# Side-chain changes in a minibinder against an ACT domain-containing protein

The target, an ACT domain-containing protein from the Terrabacteria group: MNDDYYVIHKKVLPDYFEKVIQIKEIINKGTNISDACKEVGLSRSTFYKYKDYVNRPSMKVGKHIILSLKLVDEPGALSNILNEVASRNANVLAINQEVPIHNIAFVTLTIAVMDMDISIQSFINELRRGKNVIDVMLIAVE

The starting design, a 65-residue minibinder: MVKFKIDDVEIEITKYKKGNYYVYNIILSNGKKSLKITLTSLDKYRKMSDEELLELIRSLVKLLQ

Folding the sequences together gives this model.
């Protein structure tokens, strides 16, 4: 994980951080900075203060995601989840399964997001529904 | 160390003991993509059978397609 960044749910962020992200998106569509700031309702000085530090965790910002899966440690559990991941054309780069503790296995998946067909949240939700899957968490965007 | 191919996918498996458990390092490559898997099992009484390992490898080959 990049040691300079945290991931924080937007519900607890000051509203001006979301405005910074909105302005960045409007600029990416071709609007100049001054007009984008006026449209969203944020000063240019505040935008410049934060623009390089506040990002949406998206495929355009990061190339990889790291997921942590909590599985019931039963024969076939890992293979079943891998088959599910494969059916969704996710580009898996690395898989790491830790020593199971009390019939719980933790699996880390590193996935390249550039070619994903669906949103990261939808992908995570679908994995959570899998047999023997206790939980799936997004732990890093790189 | 065991090396073999399934279709156009090269597979390399290394197994070793670390304390009371076995660690499997599996590397698959089809020339354009590669996948690295590290699996840690409980000690000697939870060894993966050849059949289980082969089934896992077939699933991993699907991931490279």
């Amino acid at each position: 994980m990049n040691d300079d960044y945290y991931v924080i749910h937007k519900k607890v962020l000051p509203d001006y951080f979301e405005k910074v992200i909105q302005i960045k998106e409007i600029i990416n569509k071709g609007t100049n900075i001054s007009d984008a700031c006026k449209e969203v309702g944020l000063s240019r000085s505040t935008f410049y203060k934060y623009k390089d530090y506040v990002n949406r965790p998206s495929m355009k910002v990061g190339k990889h995601i790291i997921l942590s899966l909590k599985l019931v440690d039963e024969p076939g559990a890992l293979s079943n989840i891998l088959n599910e991941v494969a059916s969704r054309n996710a580009n898996v780069l690395a898989i790491n399964q830790e020593v199971p503790i009390h019939n719980i296995a933790f699996v880390t998946l590193t996935i390249a997001v550039m070619d994903m067909d669906i949103s990261i949240q939808s992908f995570i939700n679908e994995l959570r529904r899998g047999k023997n899957v206790i939980d799936v968490m997004l732990i890093a965007v790189e | 160390m065991v090396k073999f191919k399934i279709d156009d996918v090269e597979i390399e498996i290394t197994k070793y003991k670390k304390g009371n458990y076995y660690v499997y390092n599996i590397i698959l490559s089809n020339g354009k993509k590669s996948l690295k898997i590290t699996l840690t099992s409980l000690d000697k009484y939870r060894k993966m059978s050849d059949e289980e390992l082969l089934e896992l490898i077939r699933s991993l080959v699907k991931l490279l397609q």

The site combines a target strand (L93 to Q97), an adjacent helix (L78 to A86) and flanking loops. The binder's fourth strand pairs with the target strand through backbone hydrogen bonds, while its helix lies against the target helix. Residues numbered 73 and above belong to the target; lower numbers refer to the binder.

All structures and binding effects described here are computed predictions, not measurements. Each variant is built on and compared with the current lead, the best design up to that point.

## The paired strands and facing helices

K36R changes a binder residue whose backbone hydrogen-bonds to target L93 and I95. Predicted binding stays where it was, and the starting design remains the lead. Arginine keeps the same bonds, as expected for an interaction made by the main chain.

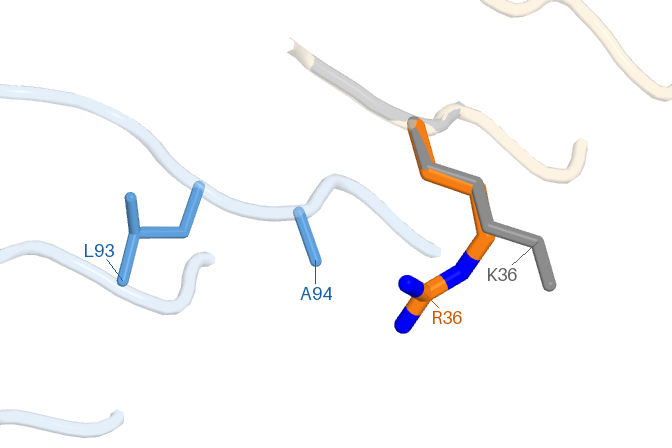
K36R beside target L93 and A94, with the old side chain gray, the new one orange and target residues blue. Each close-up shows one of several predicted models, with close polar atoms joined by dashes; the text goes by what most predictions agree on, which may be fewer bonds.

L63V shortens a side chain on the binder helix that rests against target L82, V85 and A86. The variant is likely to bind about as well as the current lead and is not kept. Valine touches L82, A86 and V92, suggesting that this nonpolar patch accepts more than one shape.

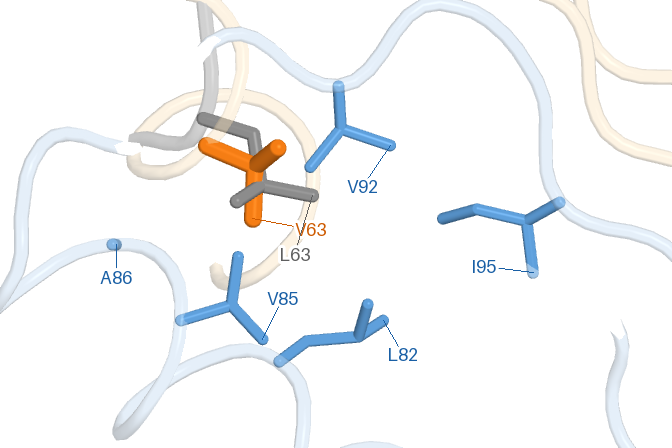
L63V with target L82, V85, A86, V92 and I95.

T40K replaces a threonine that pairs with the backbone of target Q97 and contacts V99. Predicted affinity increases, and the variant becomes the lead. Lysine preserves both interactions and adds a salt bridge to target E98. The gain probably comes from its long, positively charged side chain reaching an acid that threonine leaves unpaired.

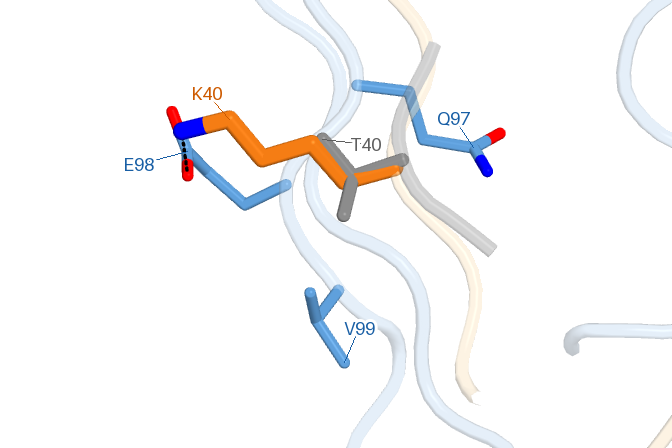
T40K with target Q97, E98 and V99.

E55Q+L63D alters two positions on the binder helix: E55 lies against target S79, and L63 against L82, V85, A86 and V92. The variant suffers a large predicted loss of affinity and is discarded. No reliable binding pose emerges. Burying a charged aspartate among nonpolar residues is costly and is the likelier cause, although the two changes are not separated.

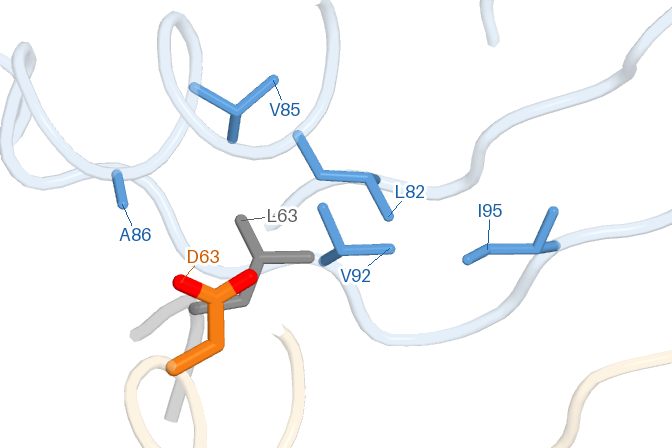
L63D with target L82, V85, A86, V92 and I95.

R46P+S59A removes two polar side chains. Binder R46 forms a salt bridge with target D73 and touches P75, while S59 contacts S79 and hydrogen-bonds to N83. In the prediction, the pair looks like an improvement and is carried forward. P46 has no stable target contact, and A59 only grazes S79, L82 and N83. Elsewhere, binder T38 gains contact with N96 and E55 loses contact with S79. These contacts do not explain the gain. Proline may stiffen the loop and alanine may favor the helix, but neither can be credited alone.

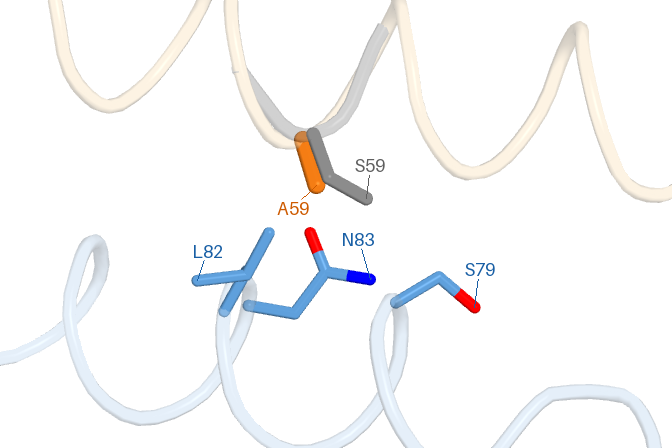
S59A with target S79, L82 and N83.

## The binder loop and its neighbors

L42G removes a loop side chain that leans on target V99. The binder is predicted to hold the target better, and this variant becomes the lead. Glycine only brushes V99 and P100, but binder K44 gains a salt bridge to E74, and backbone bonds are added from K36 to L93 and from K40 to Q97. The T38 contact with N96 and the L63 contact with V92 are lost. Glycine's small size and flexibility may let the loop and strand settle more favorably.

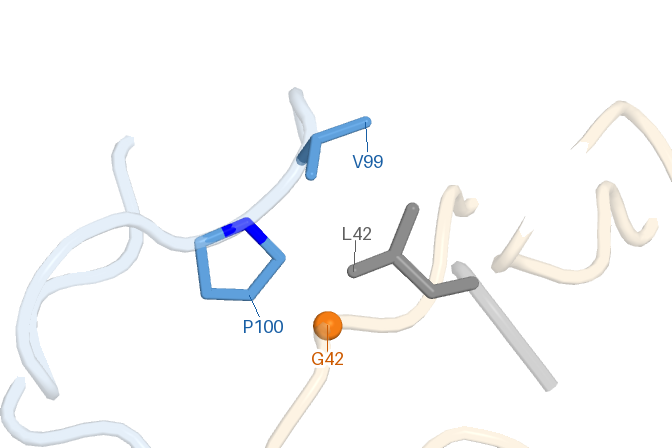
L42G near target V99 and P100, with the old binder superimposed on the new pose.

T38S trims a methyl group from a strand residue that pairs with target I95 and Q97. Modelled binding is essentially unchanged, so the lead stands. Serine retains the backbone bonds, and the methyl group appears to contribute little.

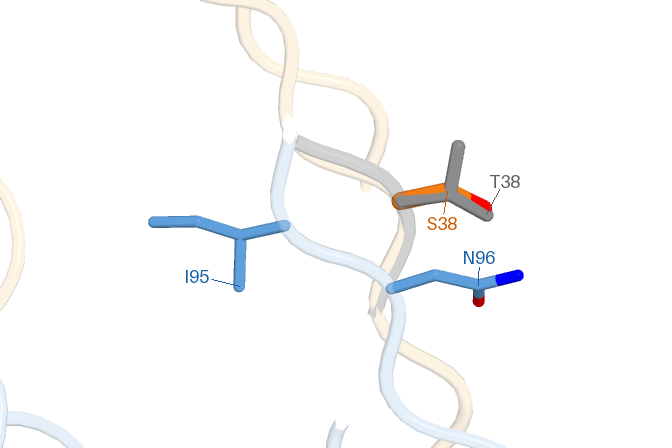
T38S with target I95 and N96.

Y45K replaces a loop tyrosine that lies against target D73 and P75 and hydrogen-bonds to E74. The variant is expected to bind less tightly than the current lead and is dropped. Lysine keeps only a marginal contact with P75, and the salt bridge from binder K44 to E74 disappears. A positive charge near these acids is apparently not enough to replace the broad ring and its hydrogen bond.

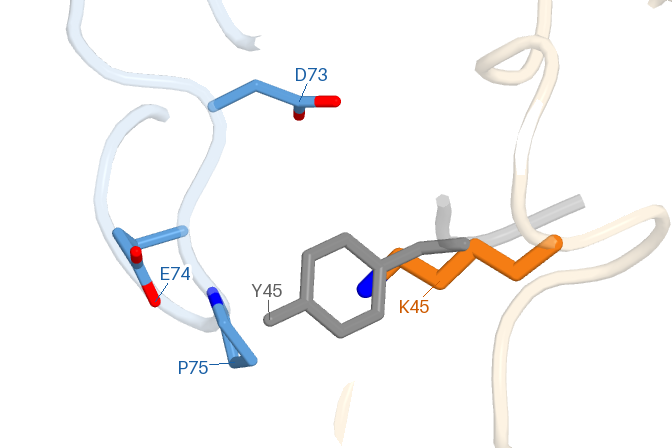
Y45K with target D73, E74 and P75.

K36A+D43P changes the strand residue paired with target L93 and I95, along with a loop aspartate that has no lasting target contact. Predicted affinity is maintained, and the pair is not adopted. A36 keeps the backbone bonds, while P43 sits at the edge of contact with P100. Together with K36R, this suggests that the side chain at position 36 matters little.

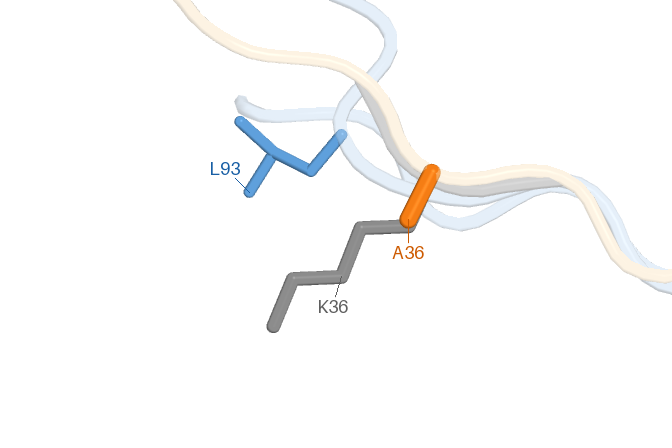
K36A beside target L93.

E55R reverses the charge of a helix residue that contacts target S79. The variant keeps its computed affinity and does not displace the lead. Arginine also rests against S79, whose neutral side chain may have little preference between the charges. This tolerance strengthens the suspicion that L63D caused the earlier loss.

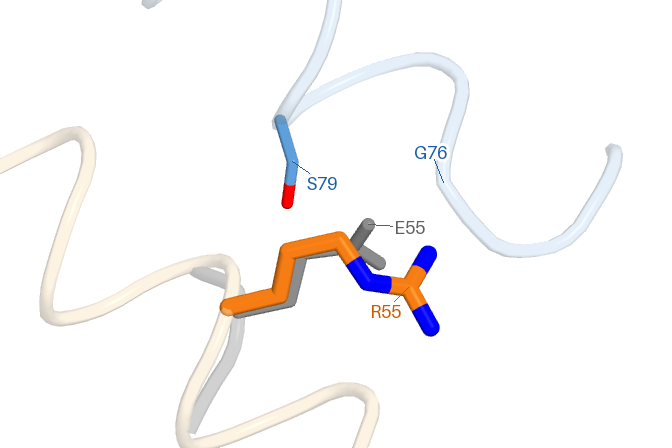
E55R with target G76 and S79.

K33R+Y45R places arginine at two loop positions. Binder K33 lightly touches target N91, and Y45 engages D73, E74 and P75. The predicted result is a wash, leaving the lead in place. R33 hydrogen-bonds to N91, and R45 forms a salt bridge with D73 while keeping contact with P75; the K44 bridge to E74 is lost. Arginine's flat, charged end may replace tyrosine better than lysine does, though R33 could be offsetting a loss.

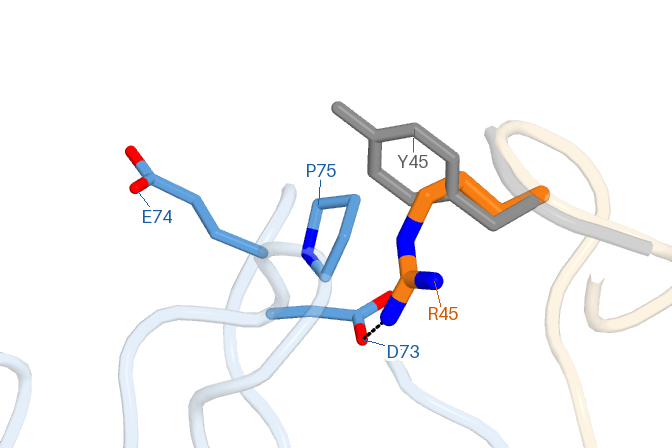
Y45R with target D73, E74 and P75.

S41W+Y45I replaces a serine that skims target V99 and P100, and the tyrosine that covers D73 to P75. The binder is predicted to hold the target less well, and the pair is rejected. W41 lies against P100, but I45 makes no consistent target contact. Binder K44 loses its bridge to E74, and E52 loses contact with P75. As with Y45K, disengagement from this target loop is a plausible cause, although the bulky tryptophan may contribute.

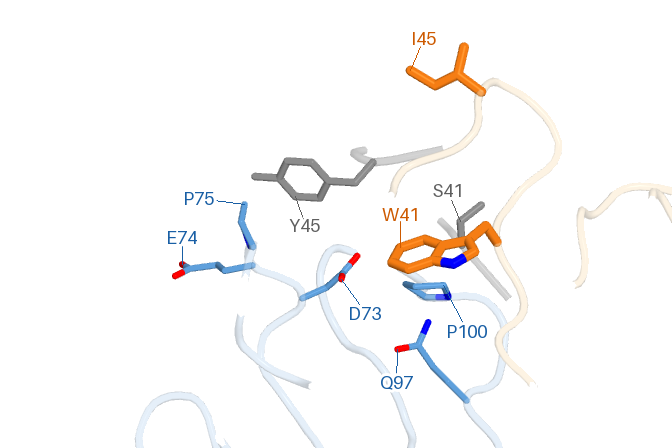
S41W+Y45I with target D73, E74, P75, Q97 and P100.

## Nonpolar contacts and the strand edge

L35Y+K36Q changes adjacent strand residues. Binder L35 nestles against target V92, L93, A94 and I95, while K36 bonds to the L93 and I95 backbone. Predicted binding gets much worse, and the variant is discarded. The complex has no dependable pose. Because position 36 tolerates arginine and alanine, the likelier explanation is that tyrosine is too large or polar for the space leucine fills, but L35Y is not tested alone.

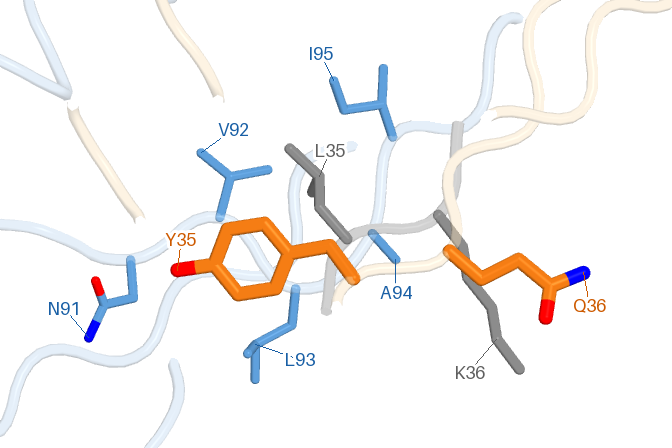
L35Y+K36Q with target N91, V92, L93, A94 and I95.

L63I reshapes the side chain that meets target L82, V85 and A86. The variant is likely to bind about as tightly as the current lead and is not retained. Isoleucine keeps these contacts and adds V92, while binder A59 and L60 gain contact with L82. As with valine, staying nonpolar seems to matter more than exact shape.

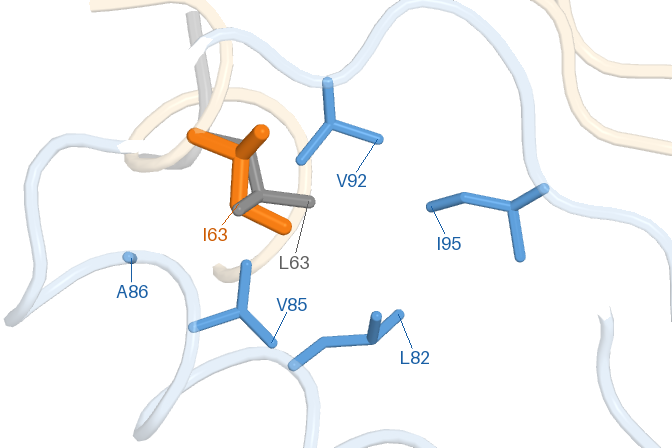
L63I with target L82, V85, A86, V92 and I95.

I37A+D43P shrinks a strand residue that presses against target I95 and again replaces the loop aspartate, which lacks a stable target contact. Predicted affinity increases, and both changes enter the lead. A37 now only grazes I95, P43 brushes P100, and binder L63 regains contact with V92. Less bulk at position 37 may let the helix settle against the target. The neutral result for K36A+D43P hints that I37A matters, but does not isolate it.

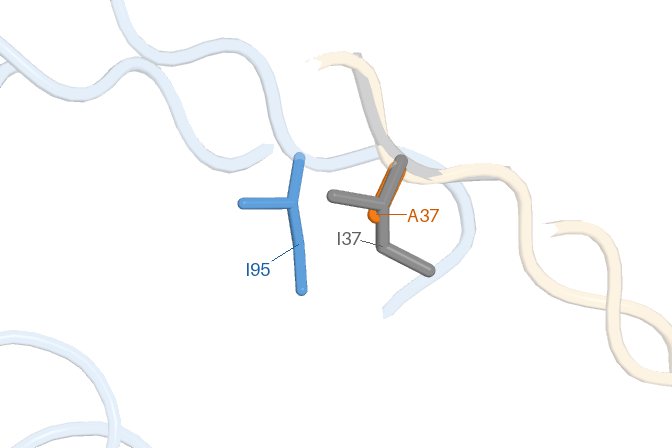
I37A beside target I95.

T38S+E55R combines two earlier changes. Binder T38 pairs with target I95 and Q97, and E55 now touches S79 only lightly. The variant keeps its predicted affinity, and the lead is unchanged. S38 preserves the backbone bonds, while R55 makes glancing contacts with G76, S79 and N80. Both changes appear as neutral together as they are separately.

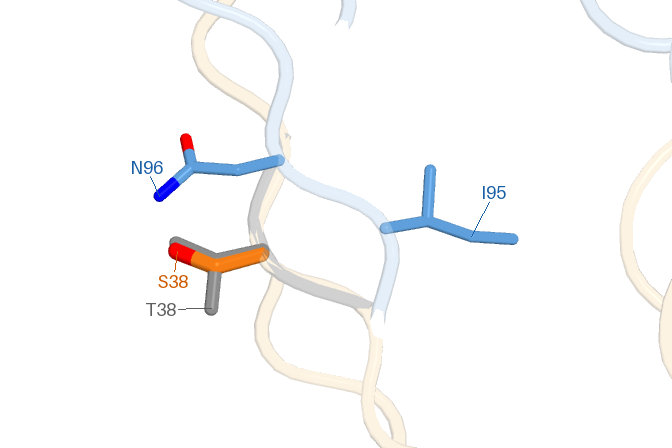
T38S with target I95 and N96.

## The final design and the target's preferences

The best design overall carries I37A+T40K+L42G+D43P+R46P+S59A. It has a confidently modelled interface and is predicted to bind far better than the starting design.

Final sequence: MVKFKIDDVEIEITKYKKGNYYVYNIILSNGKKSLKATLKSGPKYPKMSDEELLELIRALVKLLQ

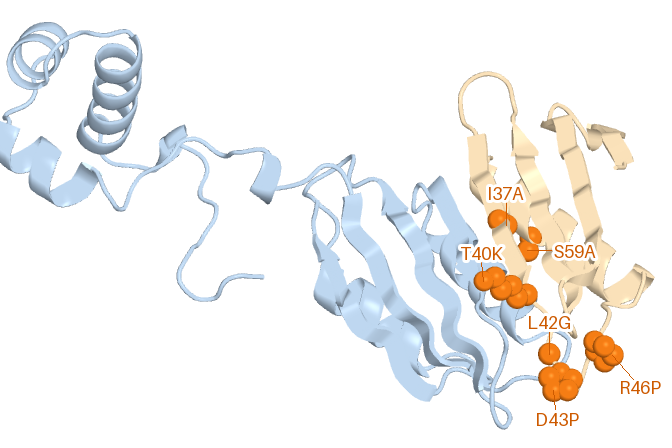
The final complex, with the target pale blue, the binder pale orange and side chains that differ from the start as orange spheres.

The predictions favor a binder strand that pairs with target L93, I95 and Q97 through positions 36, 38 and 40. The side chains at 36 and 38 have some latitude, while lysine at 40 adds a salt bridge to E98. Nonpolar contacts flank this pairing: binder L35 against V92 to I95, L39 and L56 against L78, and Y21 against V99. Position 63 suits leucine, isoleucine or valine against the patch around target L82 and A86.

At the target's D73 to P75 loop, the models favor tyrosine at binder position 45, or possibly arginine, with K44 pairing with E74. Glycine is favored at 42. Alanine at 37 and 59 and proline at 43 and 46 are supported only in the pairs tested, and position 55 accepts either charge.

The predictions argue against lysine at 45 and, on evidence from paired changes, against isoleucine at 45, aspartate at 63 and tyrosine at 35.